Designing a minibinder against acyl-CoA thioesterase

The starting design is a 76-residue helical minibinder modelled against acyl-CoA thioesterase. All structures and binding outcomes here come from computation, and none is measured.

Target: MRAAAEVARRCAEAMYGRDRVALDLGMEIAEIAPGRARIRMRITGTMVNGHGLAHGGYLFLLADSAFAYACNSHDRVTVAAAAEVIFVAPAYEGDVLEALATERTRFGRGGVYDVTVRRADGAVIAEFRGTSRSRDEPVLGNEDLEDRPPGERAPTDRAPADQARRDQARRARRD

Starting design: MSKEQIEFMENMLREPYKNGKAGTKGFRKFAFKLFLARNGIDAFEISEKEFEERMKNSKDFKKAFKKLLEKFKKEQ

Backbone model:
Amino acid sequence: MRAAAEVARRCAEAMYGRDRVALDLGMEIAEIAPGRARIRMRITGTMVNGHGLAHGGYLFLLADSAFAYACNSHDRVTVAAAAEVIFVAPAYEGDVLEALATERTRFGRGGVYDVTVRRADGAVIAEFRGTSRSRDEPVLGNEDLEDRPPGERAPTDRAPADQARRDQARRARRD
Amino acid sequence: MSKEQIEFMENMLREPYKNGKAGTKGFRKFAFKLFLARNGIDAFEISEKEFEERMKNSKDFKKAFKKLLEKFKKEQ
Repeated sequence: MRAAAEVARRCAEAMYGRDRVALDLGMEIAEIAPGRARIRMRITGTMVNGHGLAHGGYLFLLADSAFAYACNSHDRVTVAAAAEVIFVAPAYEGDVLEALATERTRFGRGGVYDVTVRRADGAVIAEFRGTSRSRDEPVLGNEDLEDRPPGERAPTDRAPADQARRDQARRARRD
Repeated sequence: MSKEQIEFMENMLREPYKNGKAGTKGFRKFAFKLFLARNGIDAFEISEKEFEERMKNSKDFKKAFKKLLEKFKKEQ
């Protein structure tokens, strides 16, 4: 139980570190657990049409992001195979939206996830269903898991070199 | 906001930092959300205009941001 919760948090951290979309749009992961992700985002002026109405593409993207974090929470690289959205109500500039993704079932390499997008006042903005497909590839490297020793190894990490990804991130950051 | 959620917010910044994103506006905004949370303010409960104005003008945030980057640098 604790191991699965820790794996889910580590997967979200690793994915977020590479997720320019989430960072640049101001998405905040408010909750992450096995098969579950809650993400908050404000609708900004760059996301609306001339009437202040959020473009449906941003509502879809928010839901899709919550789906992605939820389905990757089991430490298997997982991608969308299909997705459907129903736009229930409009969202406007300034609205704070919350997407809650919940796993419904997994079967073989597949999974089904539902996402509800709500405004802060509780109104449902969109309902989304994603079907996922997992690969035989971990989200976390062995190093990510080995940096969390039961009693010893995390405090003195001397992380292996991740050559291509490491060089941009690693200028004097080893502690 | 709980201490655990604040720590999770800080952890979420470590991976973008490692990936060279500390100079981006998105990173700075997230760090300001963390600063606000540490001061008892949920960034999503203030307007976008107030958020931007506070972020630009807060000397305390500028200090906290520098300390955050120094902390992450030492952890590398």

Residues belong to the binder unless marked as the target's. In helix 1, F8 rests against target R9, I29 and I32, while M12 and P16 meet target Y16, as does F30 from helix 2. A loop follows the target's strands: D42 forms a salt bridge with target R40, F44 lies across target E28, R40, M41, R42 and V96, and the F44 and I46 backbones hydrogen-bond to target R42. Each mutant is built from and compared with the best design so far, the incumbent.

1. Would one anticipate Y17F/E48L to bind less well than the incumbent? Prediction: yes, far less well. Y17 in helix 1 has no regular partner, while E48 in helix 3 touches target T44 near the like-charged target E93. Leucine would remove that repulsion, yet the mutant cannot be placed reliably, so its contacts offer no explanation.

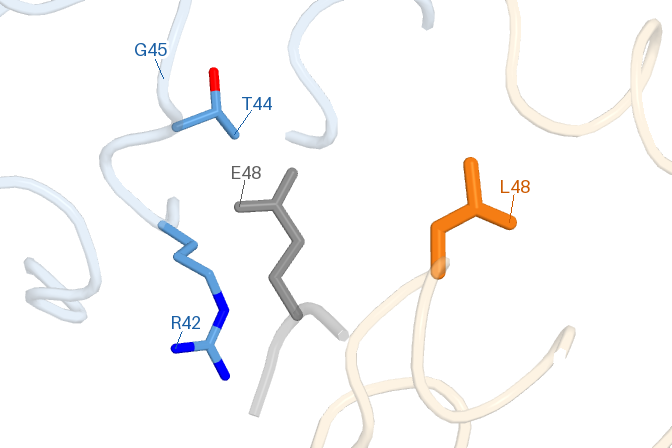
E48L overlaid on the earlier pose near target R42, T44 and G45, with the old side chain gray, the new one orange and target residues blue. Each close-up shows one of several predicted models, with close polar atoms joined by dashes; the text goes by what most predictions agree on, which may be fewer bonds.

2. Would you keep K18A/E45T or drop it? Prediction: drop it; binding suffers. Position 18 in helix 1 has no lasting contact either way, and loop residue 45 gives up a faint touch on target R42. The binder shifts and brings F8 and N11 onto target E13, gains that leave the decline unexplained.

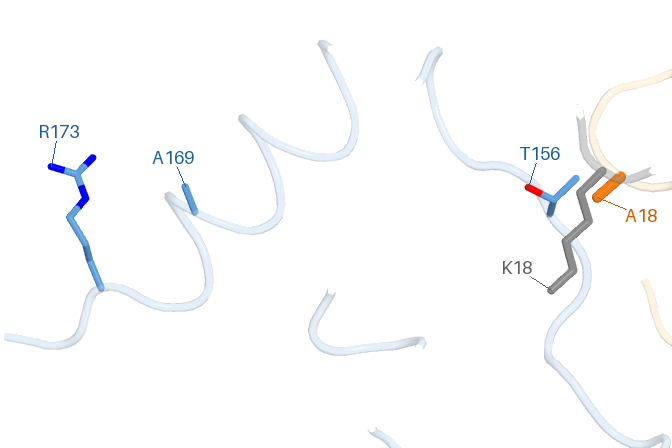
K18A, shown with target T156, A169 and R173.

3. Is F8Y/F44Y an upgrade? Prediction: no, a large downgrade. As the binder moves, Y8 loses target I32, and Y44 loses target M41 and the backbone hydrogen bond to target R42. The added hydroxyls may fit poorly where plain rings lie snugly, though neither substitution can be blamed alone.

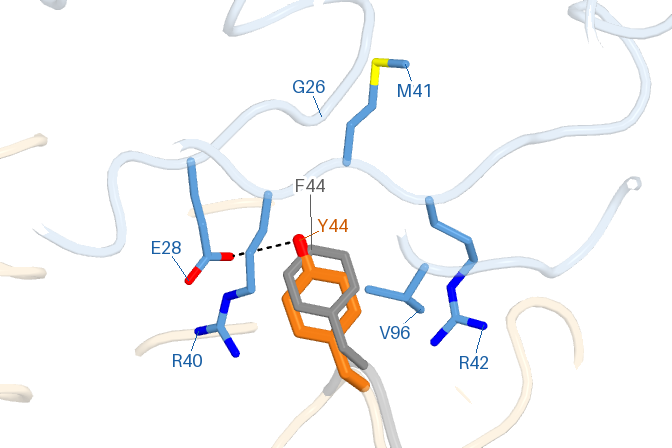
F44Y among target E28, R40, M41, R42 and V96.

4. Should we expect weaker binding from F27Y/S47D? Prediction: yes, much weaker. F27 in helix 2 only grazes target L23, loop residue S47 grazes target R42, and the mutant has no dependable placement. An aspartate near an arginine looks attractive, but proximity does not guarantee a salt bridge.

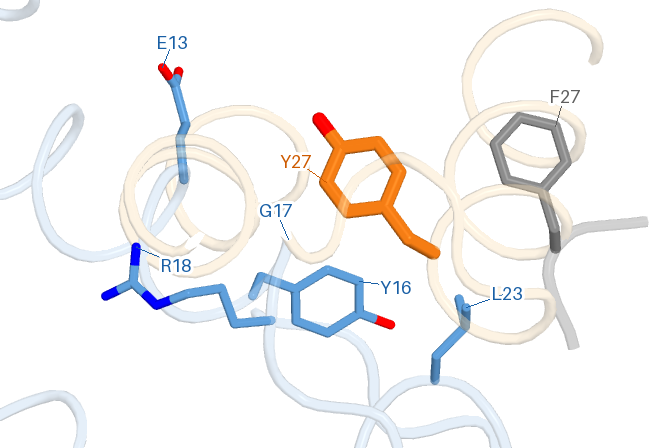
F27Y overlaid on the earlier pose, with target Y16, G17 and L23.

5. Keep K18E/T24S, or drop it? Prediction: drop it; binding suffers badly. Position 18 stays unengaged, and loop residue 24 still brushes target L23, but the binder shifts and M12 leaves target E13. The charge reversal or the lost methyl group may act indirectly.

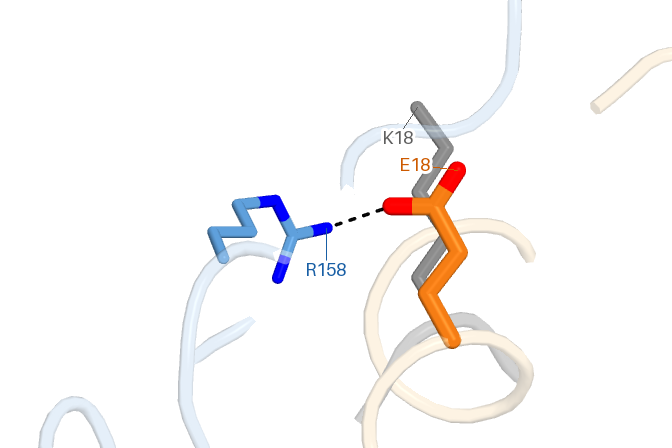
K18E and target R158, with the old binder overlaid on the new pose.

6. Is S47Q/K74G an upgrade? Prediction: no, a steep downgrade. S47 has only its light touch on target R42, K74 has no regular partner, and no convincing complex emerges for the mutant. Glycine might loosen helix 4, but the contacts cannot settle the cause.

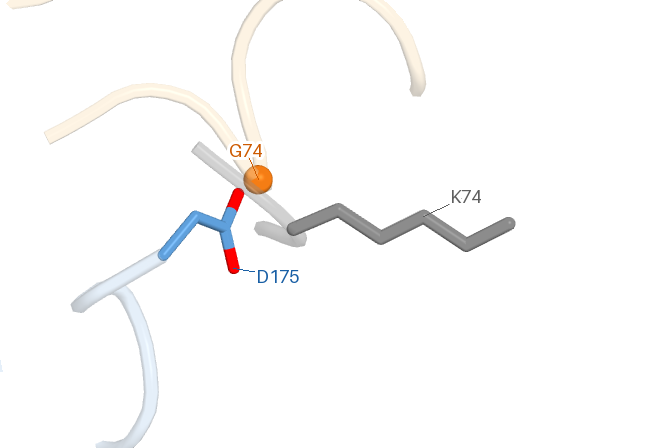
K74G overlaid on the earlier pose, with target D175.

7. Would one anticipate M12K/E45P to bind less well? Prediction: yes, far weaker binding is anticipated. M12 nestles against target E13, Y16 and I29, and E45 skims target R42; the mutant's position is uncertain. Lysine may bring charge into a partly nonpolar patch, or proline may distort the loop between its backbone hydrogen bonds.

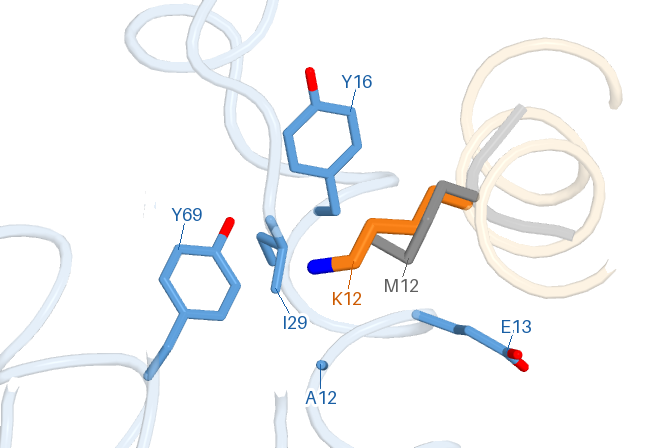
M12K overlaid on the earlier pose, with target E13, Y16 and I29.

8. Would you keep K18R/A43I? Prediction: drop it; binding falls sharply. K18 has no stable contact, loop residue A43 just reaches target R42, and the mutant finds no reliable seat. A branched isoleucine could crowd the loop beside F44, although its effect is not isolated.

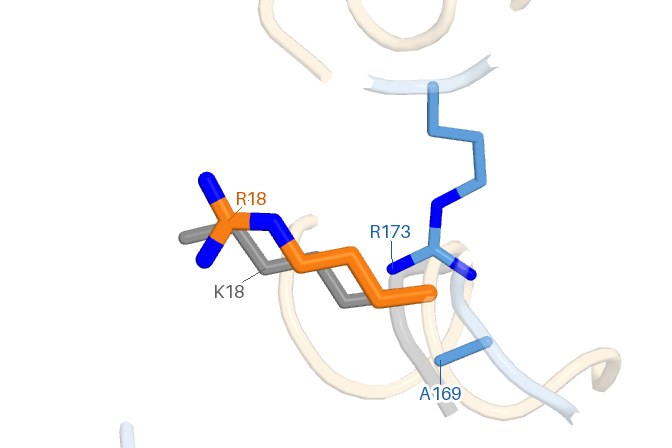
K18R overlaid on the earlier pose, with target A169 and R173.

9. Is Y17Q/F44N an upgrade? Prediction: no, a severe downgrade. F44 covers a broad stretch of the target's strands that a small, polar asparagine probably cannot fill, and the mutant has no trustworthy pose. Y17 lacks a consistent target contact but could matter to the binder's fold.

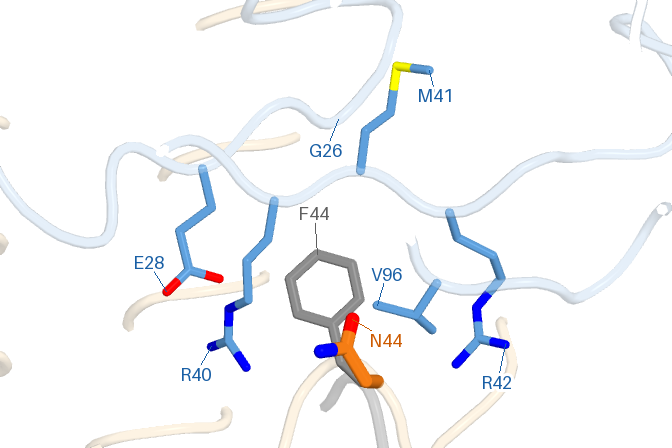
F44N overlaid on the earlier pose, with target E28, R40, M41, R42 and V96.

10. Should K74R/E75N bind less well than the incumbent? Prediction: yes, much less well. Both helix 4 positions begin unengaged, and only N75 comes to brush target A159. In the shifted pose P16 reaches target L23, and E48 leaves target T44 and E93 for a salt bridge with target R42. These seemingly helpful contacts do not explain the loss.

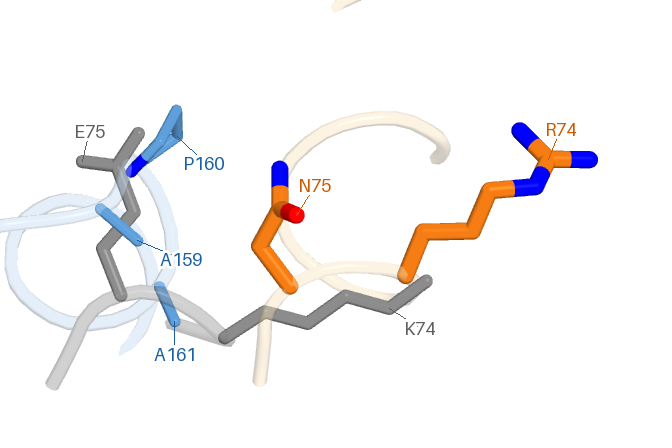
K74R/E75N with target A159, P160 and A161, the old binder overlaid on the new pose.

11. Would you keep Q5H/K29R or drop it? Prediction: keep it; binding improves. Q5 in helix 1 merely skims target E28, I29 and A30, whereas H5 hydrogen-bonds to target E28 and rests on target A30, both natural roles for a polar ring. Position 29 in helix 2 stays unengaged, and a shift takes E48 away from target T44 and the like-charged target E93. Histidine is a plausible contributor, but is never tested alone. Both substitutions enter the new incumbent.

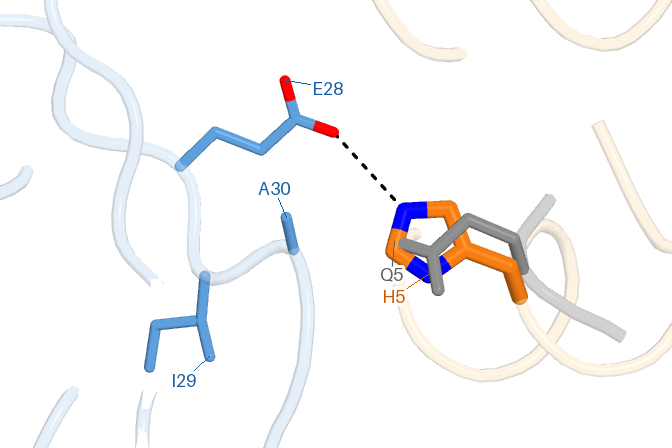
Q5H beside target E28, I29 and A30.

12. Is F30V/S47T an upgrade? Prediction: no, a large downgrade. F30 leans on target Y16, while V30 meets target L23 instead; T47 retains serine's faint contact with target R42. Losing the contact between aromatic side chains is the likelier cause, though threonine may contribute.

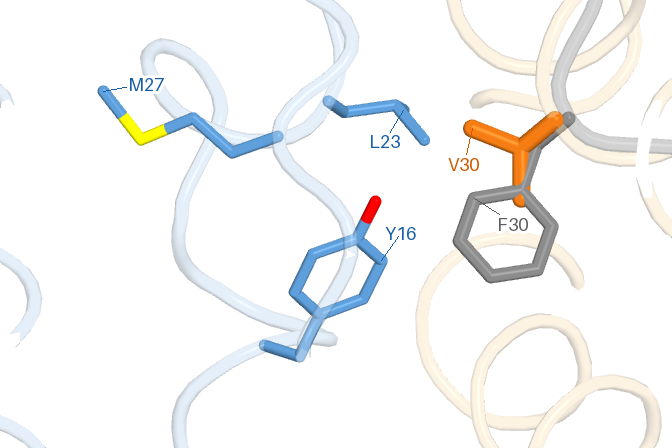
F30V with target Y16, L23 and M27.

13. Would one anticipate E15M/F44Y to bind less well? Prediction: yes, weaker binding is anticipated. In helix 1, M15 stays against target E13 and removes a like charge near target D144, while M12 adds target A12. Y44 gains a hydrogen bond to the backbone of target G26 and a backbone hydrogen bond to target R42, but stops packing against that arginine. Both F44Y mutants lose some packing here, suggesting that fit may outweigh extra hydrogen bonds.

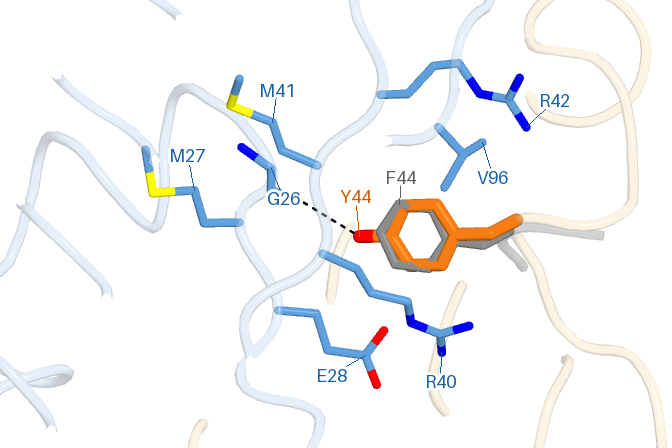
F44Y with target G26, E28, R40, M41, R42 and V96.

14. Keep M12N/P16A, or drop it? Prediction: keep it; binding improves greatly. N12 retains target Y16 but releases target E13 and I29. Where P16 presses on target Y16 and G17, A16 only grazes target G17 and L23. F8 adds target A12, N19 trades its hydrogen bond to target G17 for packing, and K21 no longer holds its charge close to target R20. Removing proline may let helix 1 form more regularly, but the two effects cannot be separated. Both substitutions join the incumbent.

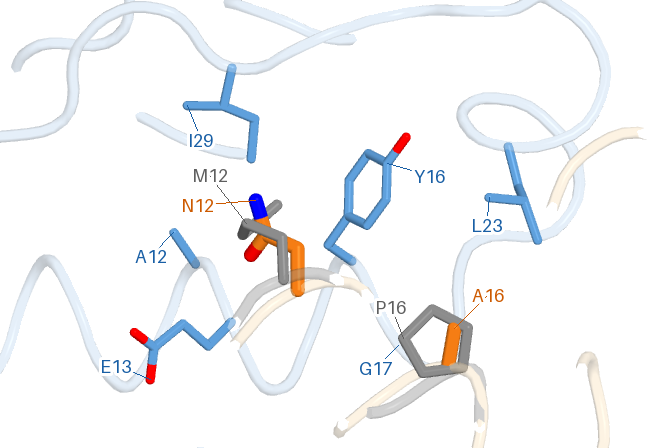
M12N/P16A with target E13, Y16, G17, L23 and I29.

15. Is D42N/E48M an upgrade? Prediction: no, a major downgrade. D42 pairs with target R40 despite the nearby negative charge of target E28, while E48 scarcely reaches target R42. The mutant cannot be confidently positioned. Neutralizing D42 may cost more in attraction than it saves in repulsion, though E48M could also matter.

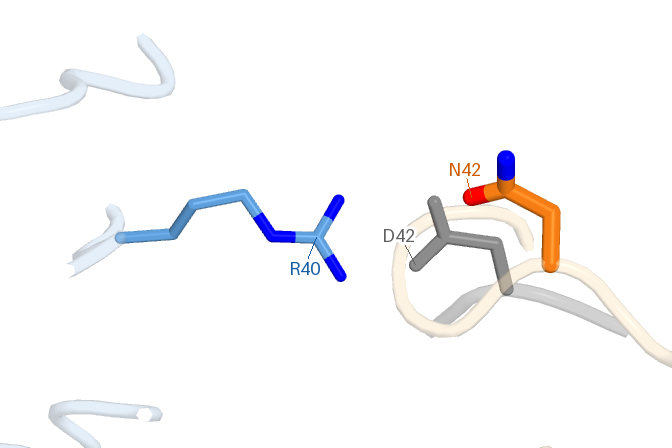
D42N overlaid on the earlier pose, with target R40.

The best design is mutant 14, which carries Q5H/M12N/P16A/K29R. Its interface is confidently modelled, and it is predicted to bind far better than the start.

Final design: MSKEHIEFMENNLREAYKNGKAGTKGFRRFAFKLFLARNGIDAFEISEKEFEERMKNSKDFKKAFKKLLEKFKKEQ

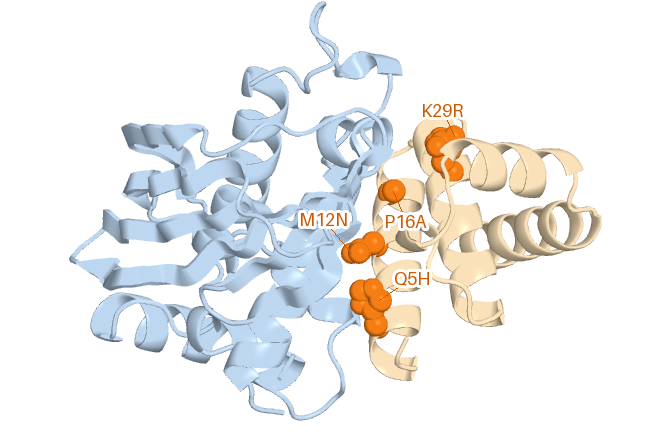
The final complex, with the target pale blue, the binder pale orange and side chains that differ from the start as orange spheres.

What does this target want? Along helix 1, the predictions favor a polar ring at position 5 for target E28 and A30, and phenylalanine at 8 against target R9, A12, E13, I29 and I32. They prefer asparagine at 12 with alanine at 16 to the original pair, despite reduced packing there. N11 hydrogen-bonds to target E13 and K33 to the backbone of target G26, though neither is varied.

Elsewhere, they favor an aromatic residue at 30 against target Y16, an acid at 42 facing target R40, and phenylalanine at 44, with the backbones of 44 and 46 bonded to target R42. They discourage tyrosine at 8 or 44, smaller side chains at 30 or 44, lysine at 12, proline at 45 and a neutral residue at 42. Because every substitution is tested with a partner, each single-position preference remains an inference.